The target is a lactoylglutathione lyase from Chloroflexota, or possibly one domain of it. The site considered here is mostly strands and their neighboring loops, with a short helical stretch near the end of the chain.

Target sequence: MSKRNVVHVEIPAANVDAAAKFYQGLFGWKIQPVPEMNYTMWEAADGTGGGIPEVNADNPAGQVLVYIASDDIEADLKKVEQLGGKVLHPKTEIPGMGWFGILKDPTGNVLGLYTSMNPDFNK

The binder is a 123-residue nanobody, starting from this sequence: QLQLVESGGGLVQAGGSLRLSCTASGFTLYMGWFRQGPGKEREFVASINFVFGRTNYADSVKGRFTISRDNAKNTLYLQMNSLKSEDTAVYYCAATPDIFRRRPTRASQTAYWGKGTRVTVSS

Here is the predicted structure of the unmutated complex.
Amino acid sequence: MSKRNVVHVEIPAANVDAAAKFYQGLFGWKIQPVPEMNYTMWEAADGTGGGIPEVNADNPAGQVLVYIASDDIEADLKKVEQLGGKVLHPKTEIPGMGWFGILKDPTGNVLGLYTSMNPDFNK
Amino acid sequence: QLQLVESGGGLVQAGGSLRLSCTASGFTLYMGWFRQGPGKEREFVASINFVFGRTNYADSVKGRFTISRDNAKNTLYLQMNSLKSEDTAVYYCAATPDIFRRRPTRASQTAYWGKGTRVTVSS
């Protein structure tokens, strides 16, 4: 069963290289582009990590996106609507890795959900 | 489907050295080595994050074993020095493409396994 832990944090940036230099300088994060995914990843010393996506409609400036582990994104998103939130992005495959979904809570915060293709994730 | 092919196992005298290799058929973010000795459960040996180079070692091999990678060849290496009879085992390569996984420190947390390569350390 999912531990409902934070598994990924996206920090959008209009200039990804500038953001990478900032966080490397401030926190000492390891930050590296991953060309196979067209995506820049970061990792802290304890293994906490995420990405720096380029600002777009789904990742607007100033919206840090925290992903919570989910065993069933579709069931969770249905429950979001029952609890007064909104579904911003339905369950969507990340090829070769898993699935995500995006929700807005009733107070306006945006969060992500993630399910790994690895069946032993979070066990 | 990701495939992992190990090589480099063999017979070596105590105090000797051996280098294992594991080639992945495609992109992966985390790879590691596990081993299973006679009458024992499969145990963690070492892991590496292919994006950040972050390594982790079991206490029993720290200072003696070095895990490394060649990203251009999708190849993982394990340099084993100062070998002991207790290091006798079948060594398995393991991998997960999941970017939301911190590191594969337990056998149940990996998605893909090689067939294994036997290492025998004689006294």
């Amino acid at each position: 069963m999912s531990k409902r832990n934070v598994v990924h944090v996206e920090i959008p940036a209009a200039n990804v290289d500038a953001a990478a230099k900032f966080y490397q300088g401030l926190f000492g994060w390891k930050i590296q582009p991953v060309p196979e995914m067209n995506y820049t990843m970061w990792e802290a010393a304890d293994g906490t990590g995420g990405g720096i996506p380029e600002v777009n409609a789904d990742n607007p400036a100033g919206q840090v996106l925290v992903y919570i582990a989910s065993d069933d994104i579709e069931a969770d998103l249905k429950k979001v609507e029952q609890l007064g939130g909104k579904v911003l992005h339905p369950k969507t495959e990340i090829p070769g890795m898993g699935w995500f979904g995006i929700l807005k809570d009733p107070t306006g915060n945006v969060l992500g959900l993630y399910t790994s293709m690895n069946p032993d994730f979070n066990k | 489907q990701l495939q992992l092919v190990e090589s480099g196992g063999g017979l070596v005298q105590a105090g000797g050295s051996l280098r294992l290799s594991c080639t992945a058929s495609g992109f992966t973010l985390y790879m590691g080595w596990f081993r299973q000795g006679p009458g024992k459960e499969r145990e963690f040996v070492a892991s590496i994050n292919f994006v950040f180079g972050r390594t982790n070692y079991a206490d029993s091999v720290k200072g003696r074993f070095t895990i490394s990678r060649d990203n251009a060849k999708n190849t993982l290496y394990l340099q084993m020095n100062s070998l002991k009879s207790e290091d006798t085992a079948v060594y398995y390569c393991a991998a997960t493409p999941d970017i939301f996984r911190r590191r594969p420190t337990r056998a149940s947390q990996t998605a893909y396994w090689g067939k294994g390569t036997r290492v025998t350390v004689s006294s």

All structures and binding outcomes here are computed predictions, not measurements. Numbering runs sequentially along each chain and follows no antibody scheme. Every mutation is in the binder, and each mutant is built from and compared with the best design so far.

Problem: Is phenylalanine 52 to aspartate predicted to impair binding?

Solution: Yes, predicted binding is impaired. An aromatic ring gives way to a short acid, but neither this mutant nor the starting design can be placed reliably on the target, so contacts cannot explain the result. Phe52 stays.

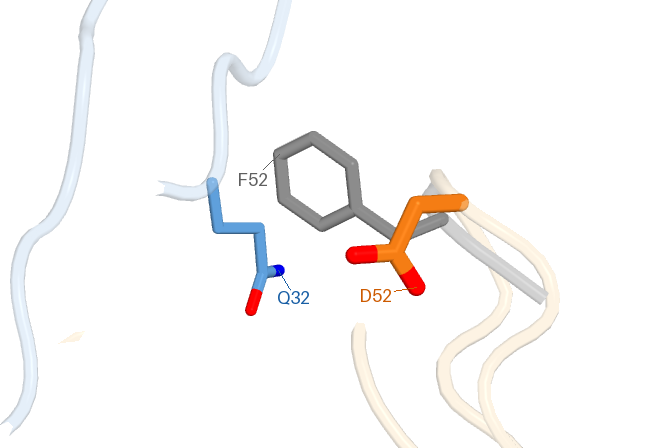
Phenylalanine 52 to aspartate near target Gln32, with the old binder laid onto the new pose, the old side chain gray, the new one orange and the target blue. These views use one predicted model apiece and draw its polar contacts as dashes; the text counts only contacts that most of the models share.

Problem: Would asparagine 49 to glycine be a gain or a loss for modelled binding?

Solution: A predicted loss. Glycine removes a polar side chain and frees the backbone, but the binder's placement remains too uncertain to say which matters.

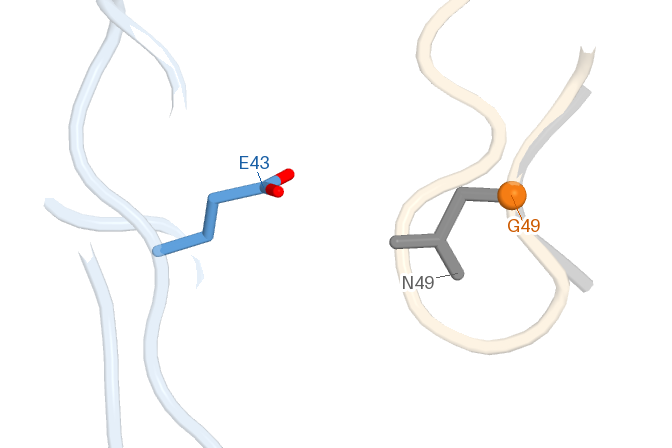
Asparagine 49 to glycine, shown with target Glu43.

Problem: Does the leucine 29 to phenylalanine mutant lose predicted affinity?

Solution: No, it is expected to gain affinity. The previously uncertain binder now takes a defined position, with its Phe29 against target Met41. Aromatic rings pair well with methionine's flexible, sulfur-containing side chain, which may help seat the binder. This becomes the best design so far.

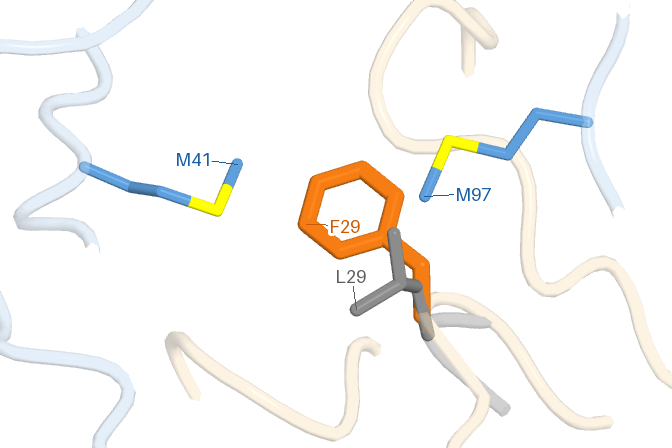
Leucine 29 to phenylalanine, with target Met41 and Met97.

Problem: How would arginine 54 to lysine change the modelled interaction?

Solution: It is predicted to weaken it greatly. Binder Arg54, although close to the positive target Lys30, forms a salt bridge with target Glu43, rests against Ala45 and hydrogen bonds to the Ala44 backbone. With lysine, the binder has no dependable placement. Since the charge is unchanged, arginine's flat, branched tip and its several hydrogen bond donors probably matter.

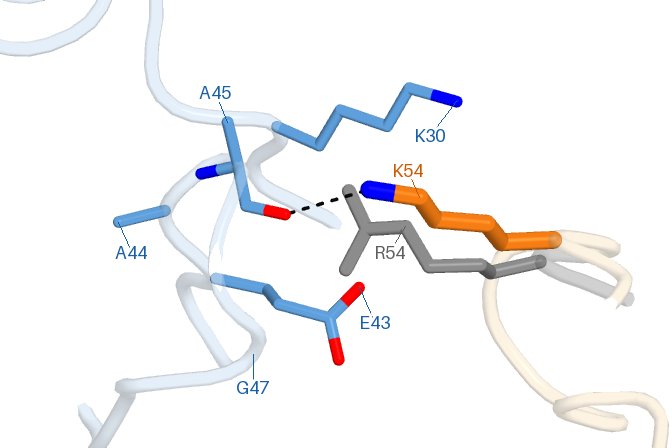
Arginine 54 to lysine among target Lys30, Glu43, Ala44 and Ala45.

Problem: Does the threonine 110 to phenylalanine mutant show enhanced predicted affinity over the best design so far?

Solution: Yes, computed affinity is greatly enhanced, and the mutation is kept. Both residues only graze target Asn118, so local contacts do not explain it. The benefit may be indirect: binder Arg54 now leans on target Lys30, while binder Arg102 and Arg103 gain hydrogen bonds to the target backbone at Gly47 and Ala45, respectively.

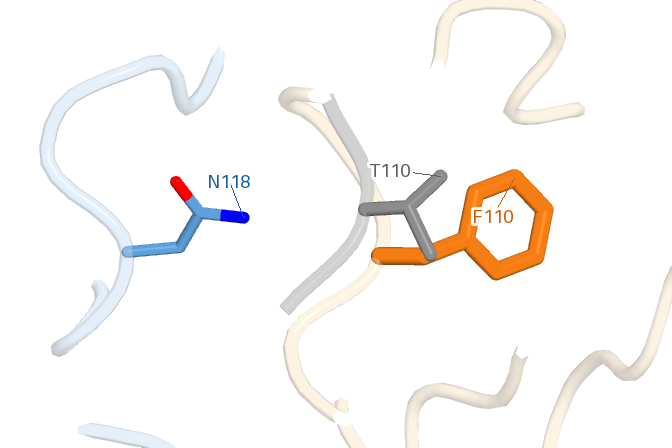
Threonine 110 to phenylalanine beside target Asn118.

Problem: Is binding expected to be tighter or looser after proline 97 to phenylalanine?

Solution: Looser, by prediction. Proline brushes target Gly96 and Met97, whereas phenylalanine presses against Gly96. Elsewhere, binder Arg54 leaves target Lys30 and takes over from binder Arg103 in bonding to the target's Ala45 backbone. The bulky ring may shift the binding loop unfavorably.

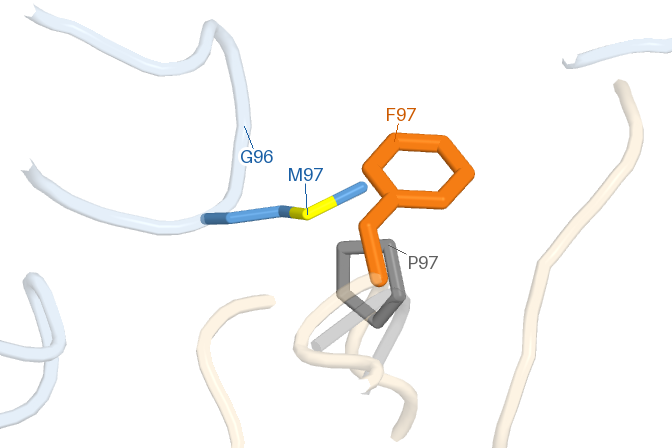
Proline 97 to phenylalanine, with target Gly96 and Met97.

Problem: Does arginine 103 to leucine impair predicted binding?

Solution: No, modelled binding is left about intact. Arginine lies against target Asp46 and hydrogen bonds to the backbone there and at Ala45; leucine hardly reaches Asp46. Binder Arg54 picks up a bond to Ala45, perhaps compensating, though it loses its packing against target Lys30 and Glu43. The mutation is not carried forward.

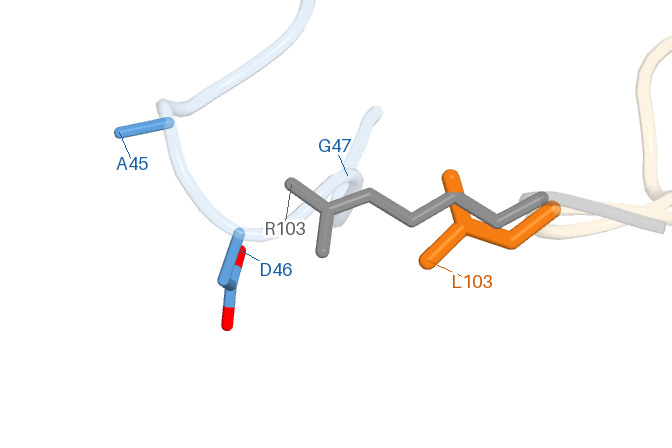
Arginine 103 to leucine near target Ala45, Asp46 and Gly47.

Problem: Would proline 97 to arginine, arginine 103 to glycine, arginine 106 to alanine and alanine 107 to arginine together be a predicted gain or loss?

Solution: A gain in predicted binding, and all four are kept. Position 97 still only skims target Gly96 and Met97, and position 107 makes no lasting contact before or after. Positions 103 and 106 give up their hydrogen bonds to the target backbone, the first at Ala45 and Asp46, the second at Lys123.

Meanwhile, binder Arg101 leaves target Phe121, settles against Glu43 and pairs backbone to backbone with Val7. Binder Arg54 also gains a bond to target Ala45. A rearranged loop may account for the gain, but no single mutation can take the credit.

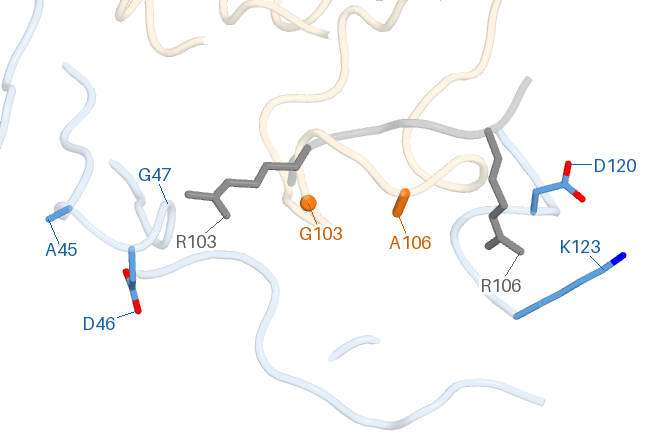
Arginine 103 to glycine and arginine 106 to alanine, with target Ala45, Asp46, Asp120 and Lys123.

Problem: Does the isoleucine 99 to asparagine mutant lose computed affinity?

Solution: Yes, the predicted loss is large. Isoleucine nestles among target His8, Met37, Tyr39, Met41 and Met97, while asparagine keeps only Met41. A polar amide is probably a poor match for this largely greasy pocket.

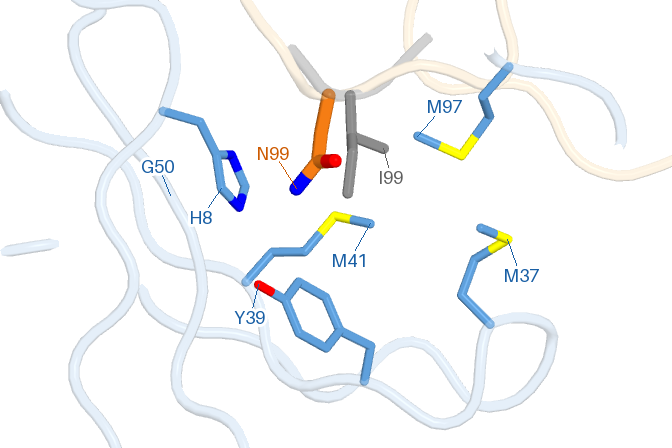
Isoleucine 99 to asparagine among target His8, Met37, Tyr39, Met41 and Met97.

Problem: How would arginine 101 to alanine change the predicted interaction?

Solution: It would be expected to weaken it. Arginine forms a salt bridge with target Glu43 and hydrogen bonds to the backbones of Gly47 and Val7. Alanine loses all of these and makes only glancing contact with target Phe121. The long, positive side chain appears to anchor the loop.

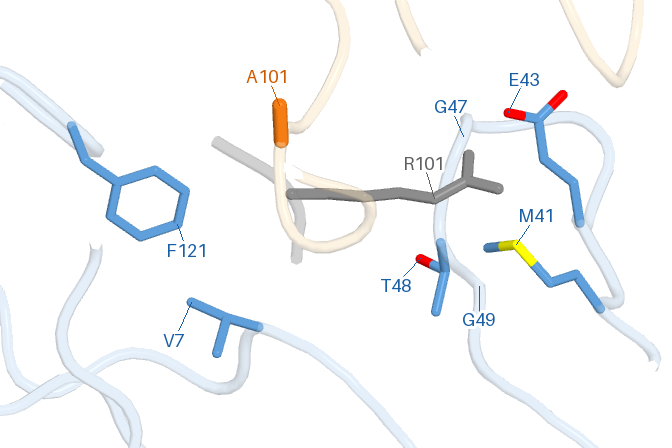
Arginine 101 to alanine, with target Val7, Glu43, Gly47 and Phe121.

Problem: Does the arginine 101 to tyrosine mutant show higher modelled affinity than the best design so far?

Solution: No, predicted affinity is diminished. Tyrosine lies against target Phe121 but reproduces none of arginine's bonds. Binder Arg102 also trades a hydrogen bond with target Asn5 for ones with His8 and Gly49. As both alanine and tyrosine fall short, bulk seems no substitute for arginine's charge and hydrogen bonding.

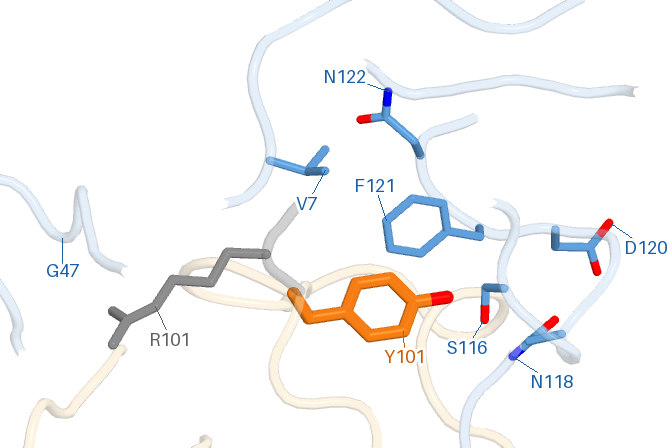
Arginine 101 to tyrosine, with target Val7, Gly47, Asn118 and Phe121.

Problem: Tighter or looser predicted binding after phenylalanine 29 to tyrosine, arginine 101 to tyrosine, proline 104 to alanine and serine 108 to glycine?

Solution: Looser, as modelled. Position 29 keeps its contact with target Met41, and position 104 still has no regular partner. Tyr101 reaches target Asn118 and Phe121 but again forfeits arginine's bonds. Gly108 loses serine's backbone hydrogen bond to target Asn118 and most of its contact with Asp120. Tyr101 is unfavorable alone and likely contributes; the effects of the other three cannot be separated.

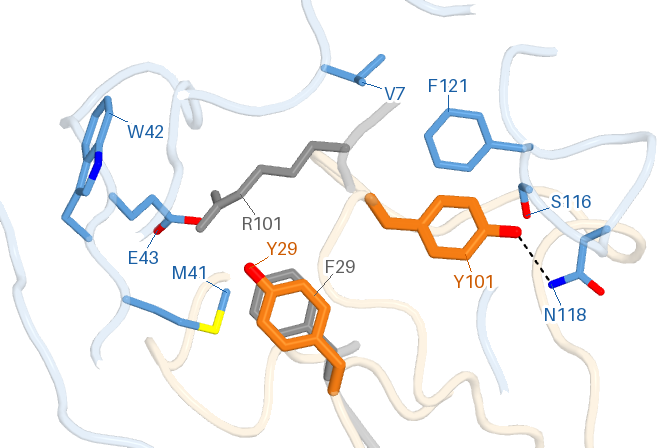
Arginine 101 to tyrosine and phenylalanine 29 to tyrosine, with target Val7, Met41, Glu43, Asn118 and Phe121.

Problem: Is alanine 111 to glutamine expected to impair binding?

Solution: No, predicted binding is about the same. Alanine sits against target Asn118, whereas glutamine hydrogen bonds to the backbone of target Gly96. It looks like an even trade, and Ala111 stays.

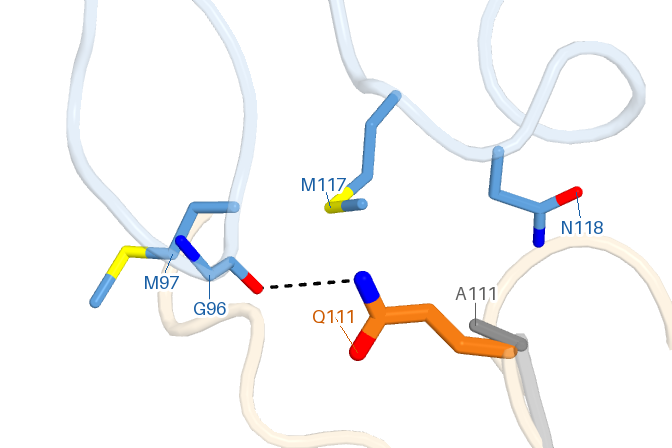
Alanine 111 to glutamine near target Gly96, Met97, Met117 and Asn118.

Problem: Would tyrosine 30 to asparagine, asparagine 49 to glycine, valine 51 to proline and alanine 111 to asparagine be a gain or a loss for computed binding?

Solution: A large predicted loss. Position 30 has no stable contact either way, position 49 loses a faint touch on target Glu43, and position 111 remains against Asn118. Proline keeps valine's contact with target Gln32 but swaps Val34 for Met41. Nearby, binder Arg54 loses its salt bridge to target Glu43 and its hold on Ala44 and Ala45. Glycine and proline could reshape the loop carrying Arg54, though the loss cannot be pinned on one mutation.

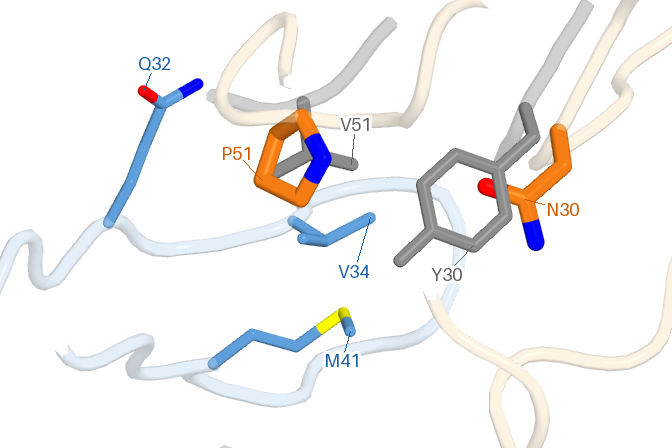
Valine 51 to proline and tyrosine 30 to asparagine, with target Gln32, Val34 and Met41.

Problem: Does the phenylalanine 100 to isoleucine mutant lose predicted affinity?

Solution: Yes, modelled affinity falls sharply. The ring contacts target Val7, His8, Tyr67, Ile94, Met97 and Tyr114. Isoleucine picks up Phe121 but no longer reaches Tyr67, Ile94 or Met97, and binder Arg54 and Ile99 also lose packing. This pocket seems to need the reach and flat shape of a ring as well as a hydrophobic surface.

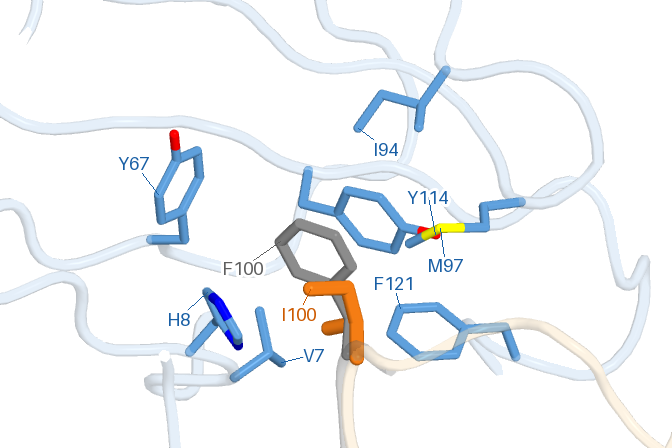
Phenylalanine 100 to isoleucine among target Val7, His8, Tyr67, Ile94, Met97 and Tyr114.

The best design overall combines leucine 29 to phenylalanine, proline 97 to arginine, arginine 103 to glycine, arginine 106 to alanine, alanine 107 to arginine and threonine 110 to phenylalanine. It is predicted to bind far better than the starting design, through a confidently modelled interface.

Its sequence: QLQLVESGGGLVQAGGSLRLSCTASGFTFYMGWFRQGPGKEREFVASINFVFGRTNYADSVKGRFTISRDNAKNTLYLQMNSLKSEDTAVYYCAATRDIFRRGPTARSQFAYWGKGTRVTVSS

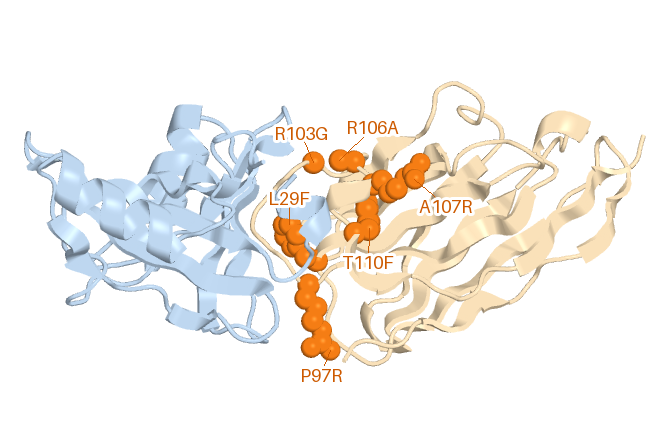
The whole final complex, with the target pale blue, the binder pale orange and side chains that differ from the start as orange spheres.

Against this target, the predictions favor a hydrophobic center held by two arginines. In the center, binder Phe29 meets target Met41, Ile99 fills the methionine-rich pocket, and Phe100 reaches target Tyr67, Ile94 and Tyr114. Beside them, binder Phe52 lies across the strands bearing target Ile31 and Trp42. Binder Arg54 and Arg101 both pair with target Glu43 and bond to nearby backbone. Binder Asp98 adds hydrogen bonds to target Tyr114 and Ser116, though no mutant tests it. Phenylalanine is also favored over threonine at binder position 110, for reasons its contacts leave unclear.

Binder positions 103 and 111 tolerate some change. The predictions argue against an acid at 52, lysine at 54, phenylalanine at 97, a polar amide at 99, a smaller branched side chain at 100, giving up arginine at 101, and loop changes that pull Arg54 out of its salt bridge with target Glu43.